# Nanobody substitutions against a DUF3006 protein

The target is a DUF3006 domain-containing protein from Cystobacterineae.

Target sequence: MIAVIDQLDDDWAVLSTEDGEVRRVPRSALPARAREGDAVELDTMQLDPAATERLRSEIAAARARARKKSEPPGDL

Starting nanobody, numbered sequentially rather than by an antibody scheme: QVQLQESGGGLVQAGGSLRLSCAVSGIAVSRIFVYWYRQAPGKQRELVAIIMGLNVTWYADSAKGRFTISRDNTKNTVYLQMDNLKPEDTAVYYCNAQYLRGDYWGQGTQVTVSS

The predicted pose of the binder on its target:
């Protein structure tokens, strides 16, 4: 199961799964290089860089689609 | 309706061992993280151990090498094996789980370690 690091401070991390569940773990339960926005495999508690990159690409694509939809028609 | 119930506490001499149990109902214990906390009189509640995913564990420094957390999926129960107990391990021990944005706690079990 993949979760994203939503919040990360010196003591704690907050992980969110795709179905909206939350897991709180000590910062030291994650690799030292973990950053907010990284994907974590919950079975191993290791970073998943491929999942992180895939999620970042999907968010970027969704934001691009939303910008085109919300742009007003060209009146000028 | 997730419910947690601790058992296995008691009085033990220093150097002794106890095994605590956290019986979980309302959800399969394999689907959640289970935390053990403890609270001594006049102190803040402190995290002792976590069992995560595929039996990945975490221990506080005070517990490393002496405590072992484990899970039995068929009994839907998490255990905390405590060896080489010290008087400073005296506390009420609580199991905790988080599910569907709920925060669930057991009633606690008293552990008393005499010198």
């Amino acid at each position: 199961m993949i979760a994203v690091i939503d919040q990360l401070d010196d003591d704690w991390a907050v992980l969110s799964t795709e179905d909206g569940e939350v897991r709180r773990v000590p910062r030291s339960a994650l690799p030292a290089r973990a950053r907010e926005g990284d994907a974590v495999e919950l079975d191993t508690m290791q970073l998943d860089p491929a999942a992180t990159e895939r999620l970042r690409s999907e968010i970027a694509a969704a934001r691009a689609r939303a910008r085109k939809k919300s742009e007003p028609p060209g009146d000028l | 309706q997730v419910q947690l119930q601790e058992s296995g506490g008691g009085l033990v001499q220093a150097g002794g061992s106890l095994r605590l149990s956290c019986a979980v109902s309302g959800i399969a214990v394999s689907r959640i993280f289970v935390y053990w906390y403890r609270q001594a009189p006049g102190k803040q509640r402190e995290l002792v151990a976590i069992i995560m995913g595929l039996n990945v564990t975490w221990y506080a420094d005070s517990a490393k090498g002496r405590f072992t957390i484990s899970r039995d999926n068929t009994k839907n129960t998490v255990y905390l094996q405590m060896d080489n107990l010290k008087p400073e391990d005296t506390a009420v021990y609580y199991c905790n789980a988080q599910y569907l944005r709920g925060d669930y706690w057991g009633q606690g079990t008293q552990v008393t370690v005499s010198s």

All structures and binding outcomes here are computed, not measured.

## CDR2, CDR3 and the target's acidic residues

Step 1 makes p.Asn55Asp and p.Tyr99Asn in the nanobody. Asn55 in CDR2 has no stable contact, while Tyr99 in CDR3 rests against target Glu21. Computed binding goes up, and the variant becomes the baseline. Asp55 also lacks a partner, Asn99 only grazes Glu21, and binder Leu100 now meets target Gly20. These contacts do not clearly explain the gain.

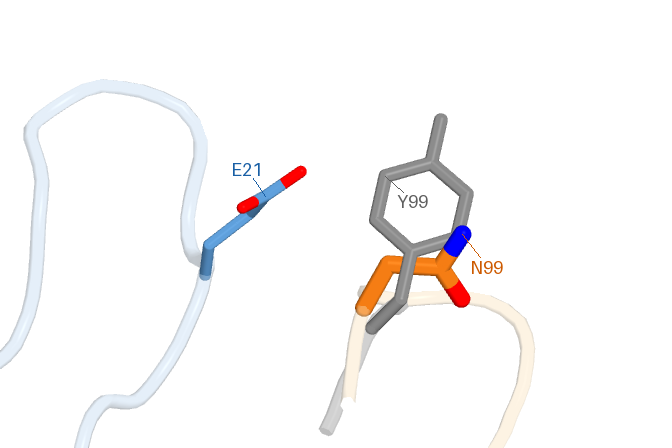
The p.Tyr99Asn substitution beside target Glu21, with the old side chain gray, the new one orange and the target blue. Dashes in these pictures mark polar contacts in a single prediction; the description keeps to bonds found in a majority of the models.

Step 2 combines p.Leu54Arg and p.Asn99Arg. Leu54 in CDR2 lies against target Asp43, their backbones hydrogen-bonded, and Asn99 skims target Glu21. The pair outperforms the baseline in silico and is carried forward. Arg54 keeps those contacts and adds a salt bridge to Asp43, while Arg99 forms one with Glu21. Charge complementarity probably helps, though neither arginine can be credited alone.

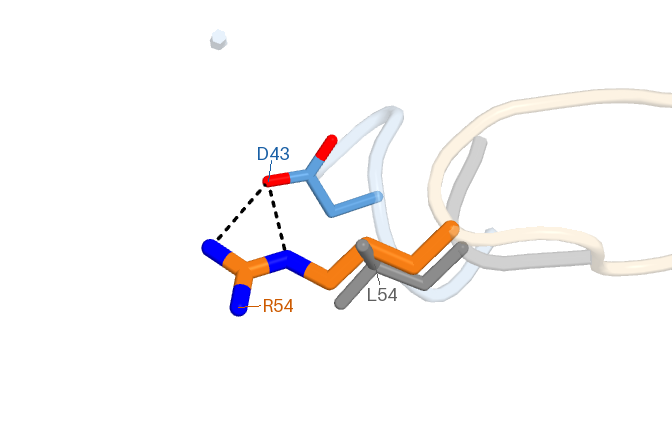
The p.Leu54Arg substitution beside target Asp43.

## The CDR1 contact patch and flanking loops

Step 3 makes p.Arg31Trp and p.Phe33Leu in CDR1. Arg31 has a backbone hydrogen bond to target Arg23, and Phe33 nestles among target Arg23, Val25, Leu42 and Met45. The predicted loss is large. No reliable pose emerges, but leucine may be too small to replace the ring.

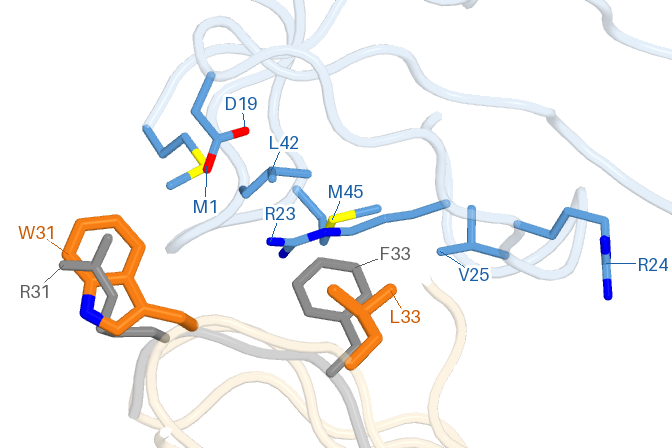
The p.Arg31Trp and p.Phe33Leu substitutions with target residues including Arg23, Val25, Leu42 and Met45.

Step 4 tries p.Arg54Lys and p.Val56Thr in CDR2. Arg54 pairs with target Asp43, and Val56 touches target Thr44 and Met45. Computed binding is about level, so the baseline stays. Lys54 touches Asp43 without the salt bridge or backbone bond, while Thr56 retains Met45 and hydrogen-bonds to the Asp43 backbone. The new bond may offset the losses.

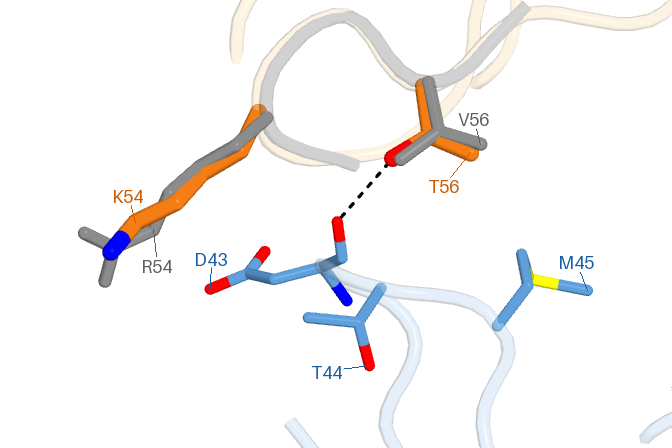
The p.Arg54Lys and p.Val56Thr substitutions near target Asp43, Thr44 and Met45.

Step 5 introduces p.Arg54Leu and p.Gln98Glu. Arg54 bridges to target Asp43, and Gln98 in CDR3 hydrogen-bonds to the backbone of target Arg24. The variant ranks far worse and cannot be placed with confidence. Both substitutions make the binder more negative, which may suit the site's acidic residues poorly.

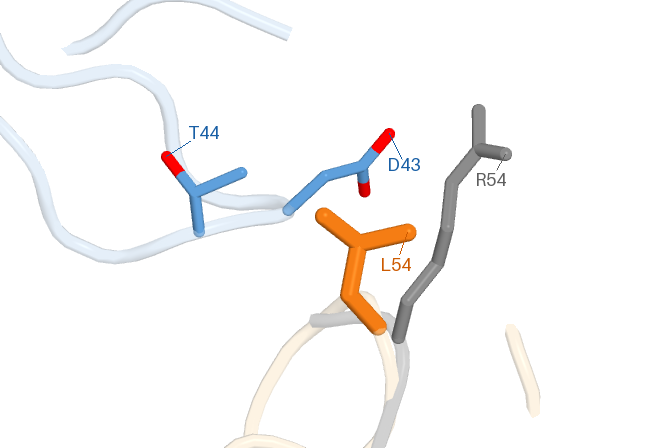
The p.Arg54Leu substitution, overlaid on the earlier pose, near target Asp43 and Thr44.

Step 6 pairs p.Arg31Ile with p.Arg99Lys. Arg31 bonds through its backbone to target Arg23, and Arg99 forms a salt bridge with target Glu21. The ranking is essentially unchanged, and the baseline stands. Both interactions survive, suggesting that position 31 works mainly through its backbone and that either basic side chain can serve at 99.

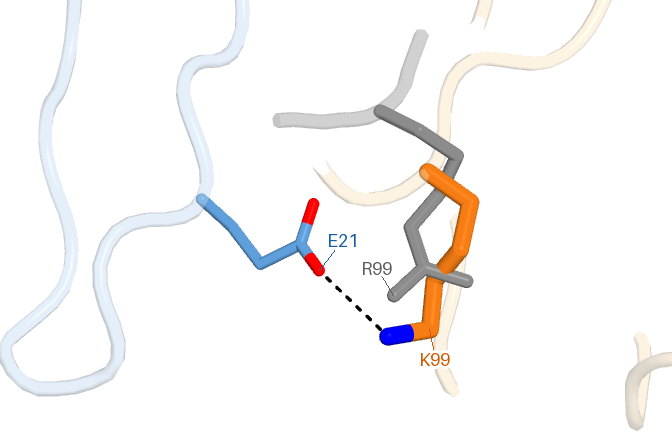
The p.Arg99Lys substitution beside target Glu21.

Step 7 makes p.Phe33Leu and p.Arg54Ile, replacing the ring against target Arg23, Val25, Leu42 and Met45 and the partner of target Asp43. Computed binding drops sharply. The pose is uncertain, and reduced packing, lost charge or both could be responsible.

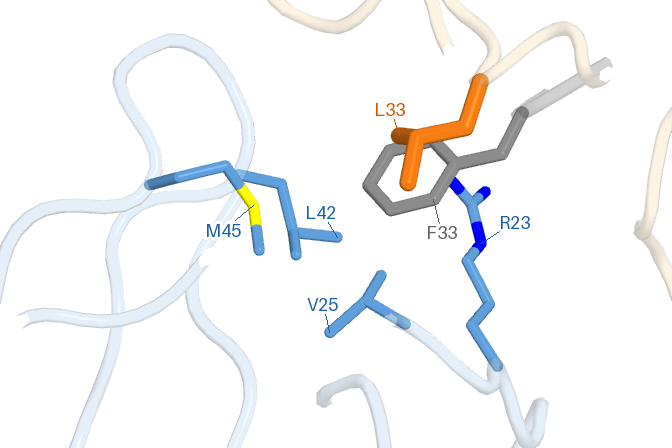
The p.Phe33Leu substitution among target Arg23, Val25, Leu42 and Met45.

Step 8 combines p.Tyr35His and p.Arg54Leu. Tyr35 in CDR1 leans on target Arg24 and hydrogen-bonds to its backbone, while Arg54 engages target Asp43. The variant underperforms by a wide margin in silico, with no dependable pose. Histidine may not reach as far as the tyrosine hydroxyl, but the lost charge at 54 confounds that reading.

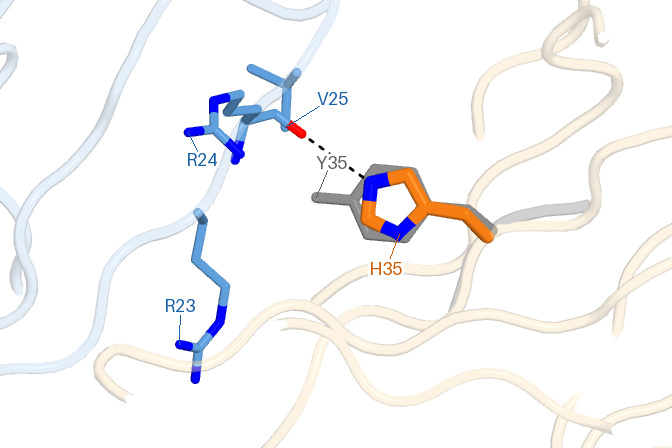
The p.Tyr35His substitution beside target Arg23, Arg24 and Val25.

Step 9 tries p.Gly53Arg in CDR2 and p.Leu100Met in CDR3. Gly53 brushes target Leu42 and Asp43, and Leu100 has a backbone hydrogen bond to target Glu21. The modelled interface deteriorates greatly. Arg53 presses against Leu42 and gains a salt bridge to Asp43, but binder Arg54 loses its backbone bond there and Met100 hardly reaches Glu21. An extra salt bridge apparently cannot repay the lost backbone bonds.

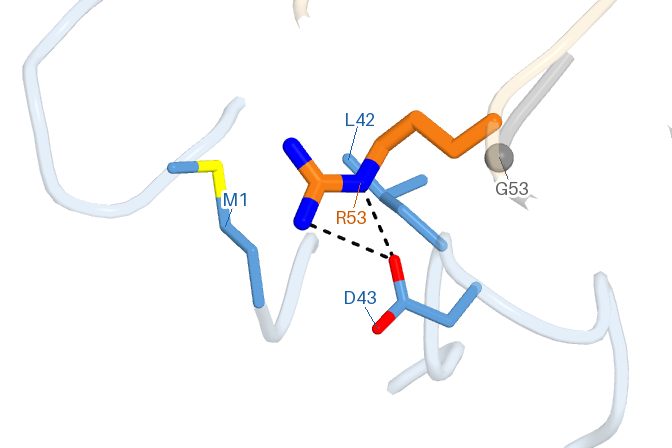
The p.Gly53Arg substitution with target Met1, Leu42 and Asp43.

Step 10 introduces p.Phe33Gln and p.Met52Gln. Phe33 covers the patch around target Val25 and Leu42, and both it and Met52 in CDR2 touch target Met45. A large predicted loss follows, without a trustworthy pose. Polar amides are probably poor partners for this mostly nonpolar surface.

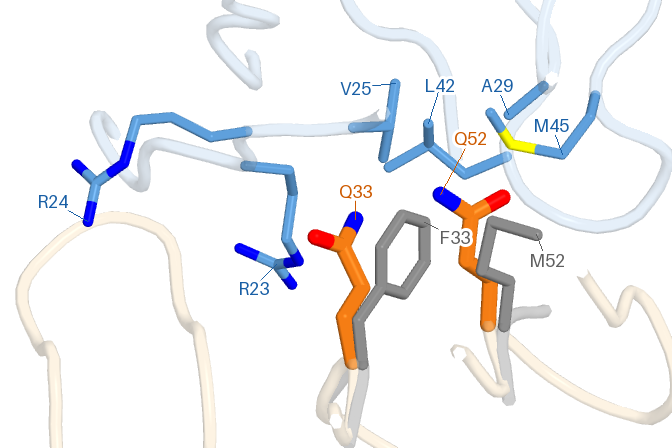
The p.Phe33Gln and p.Met52Gln substitutions, overlaid on the earlier pose, with target residues including Val25, Leu42 and Met45.

Step 11 makes p.Arg31His and p.Phe33Tyr. Arg31 bonds to target Arg23, and Phe33 occupies that same patch. The variant ranks far worse. His31 preserves the backbone bond, while Tyr33 stays against target Arg23 and Val25 and hydrogen-bonds to the backbone of target Leu42. However, binder Arg54 loses its backbone bond, and binder Val56 leaves target Thr44 and Met45. The added hydroxyl may displace CDR2.

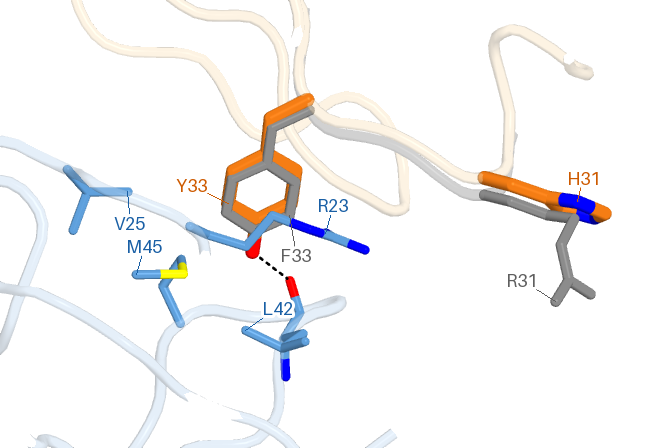
The p.Arg31His and p.Phe33Tyr substitutions with target Arg23, Val25, Leu42 and Met45.

## CDR2 and the target segment around Asp43

Step 12 combines p.Ile32Leu and p.Arg54Lys. Ile32 in CDR1 has no persistent target contact, whereas Arg54 holds target Asp43 by backbone bond and salt bridge. The result is a predicted gain, and both substitutions enter the baseline. Leu32 likewise lacks a partner, and Lys54 keeps the backbone bond and packing but not the salt bridge. The contacts leave the gain unexplained, though the bridge appears dispensable.

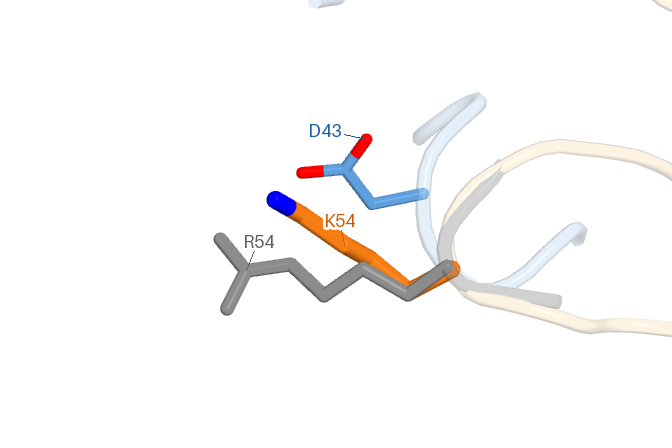
The p.Arg54Lys substitution beside target Asp43.

Step 13 restores starting residues with p.Lys54Leu and p.Asp55Asn. Lys54 lies against target Asp43, and Asp55 has no regular partner. Computed binding goes down steeply. Leu54 retains the backbone bond but loses the packing, and Asn55 stays free. Positive charge near Asp43 may matter even without a salt bridge, although position 55 could also contribute.

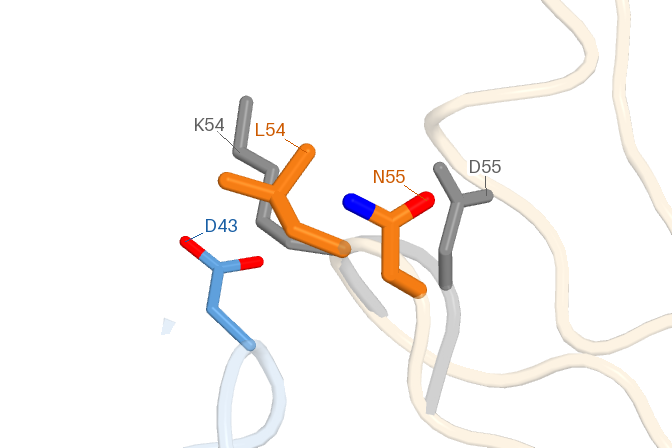
The p.Lys54Leu and p.Asp55Asn substitutions near target Asp43.

Step 14 tries p.Val56Leu and p.Leu100Val. Val56 touches target Thr44 and Met45, while Leu100 touches target Gly20 and bonds through its backbone to target Glu21. The pair underperforms in silico. Leu56 keeps its partners, and Val100 keeps the bond but shifts its packing to Glu21. Binder Phe33 loses Met45, and binder Lys54 and Gln98 lose their hydrogen bonds to the target backbone, suggesting a disturbed fit.

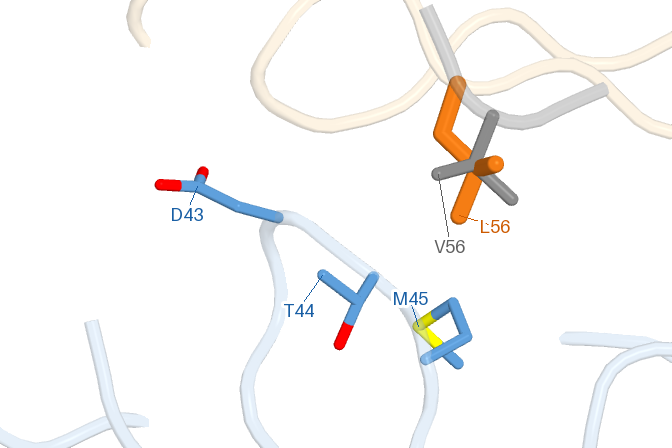
The p.Val56Leu substitution with target Asp43, Thr44 and Met45.

Step 15 pairs p.Val56Leu with p.Leu100Lys, again changing the residues against target Thr44 and Met45 and target Gly20 and Glu21. This variant ranks worse than the baseline. Leu56 keeps its contacts and Lys100 touches and bonds to Glu21, but binder Phe33 again loses Met45 and binder Lys54 its backbone bond. The repetition hints that the bulkier Leu56 crowds the site, though it is never tested alone.

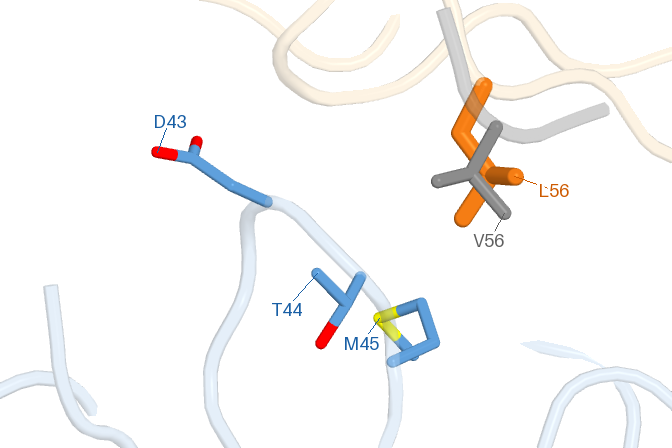
The p.Val56Leu substitution in this variant, beside target Asp43, Thr44 and Met45.

Step 16 makes p.Lys54Arg and p.Val56Pro. Lys54 bonds to target Asp43, and Val56 rests on target Thr44 and Met45. The modelled interface deteriorates. Pro56 touches Asp43, Thr44 and Met45, while Arg54 contacts Asp43 without the backbone bond. Since an earlier baseline accommodates arginine here, proline's constraint on the loop is the likelier cause.

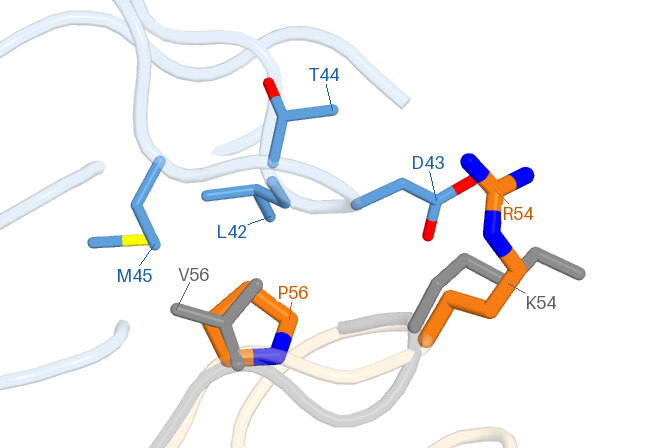
The p.Lys54Arg and p.Val56Pro substitutions with target Leu42, Asp43, Thr44 and Met45.

Step 17 introduces p.Tyr35Val and p.Gly53Tyr. Tyr35 bonds to the backbone of target Arg24, and Gly53 lightly meets target Leu42 and Asp43. The predicted loss is large, and the pose moves. Val35 only grazes target Ala62, and Tyr53 finds no lasting partner. Binder Phe33 loses Leu42, binder Lys54 its backbone bond, and binder Val56 its contact with target Met45. Removing a hydrogen bond while adding bulk may unseat the nanobody.

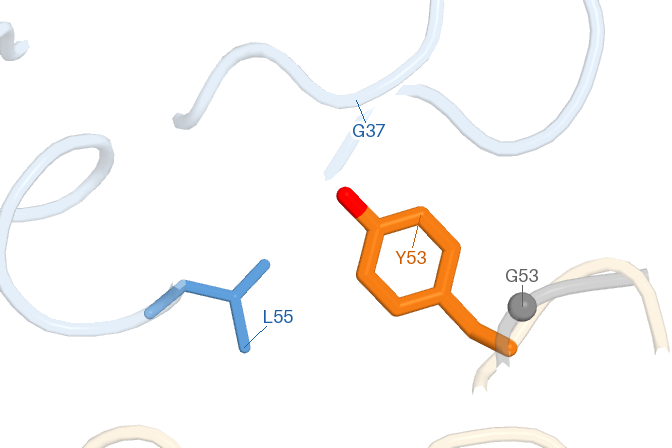
The p.Gly53Tyr substitution, with the old binder overlaid on the new pose, near target Gly37 and Leu55.

## The whole interface

The best design comes from step 12 and carries p.Ile32Leu, p.Leu54Lys, p.Asn55Asp and p.Tyr99Arg relative to the start. It ranks far better than the starting nanobody in silico, and its predicted interface is moderately confident.

Final sequence: QVQLQESGGGLVQAGGSLRLSCAVSGIAVSRLFVYWYRQAPGKQRELVAIIMGKDVTWYADSAKGRFTISRDNTKNTVYLQMDNLKPEDTAVYYCNAQRLRGDYWGQGTQVTVSS

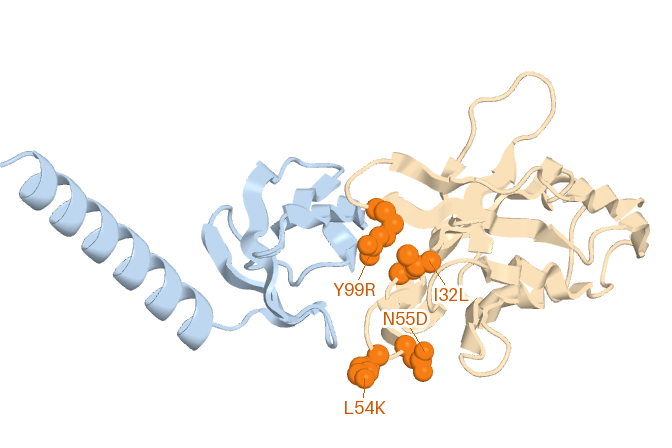
The final complex, with the target pale blue, the binder pale orange and side chains differing from the start as orange spheres.

Every step changes a pair of residues, so preferences at single positions remain inferences. The predictions favor a nonpolar centre, with binder Phe33 against target Arg23, Val25, Leu42 and Met45, and binder Met52 also on Met45. They favor keeping binder Tyr35 and Gln98 bonded to the backbone of target Arg24. Binder Leu47, Ile50 and Trp58 gather around target Pro26, but alternatives there are untested.

Around that centre, the predictions favor lysine or arginine at binder positions 54 and 99, facing target Asp43 and Glu21, with the backbone bonds from binder positions 31, 54 and 100 preserved. They also favor glycine at 53 and a compact side chain at 56, either valine or possibly threonine. Binder Leu32 and Asp55 accompany predicted gains without stable contacts.

The changes to avoid, on these predictions, are leucine, glutamine or tyrosine at 33, shorter side chains at 35, bulk at 53, aliphatic residues at 54, and leucine or proline at 56. A new salt bridge or hydrogen bond is not expected to help if it unsettles the fit of CDR2 against the target.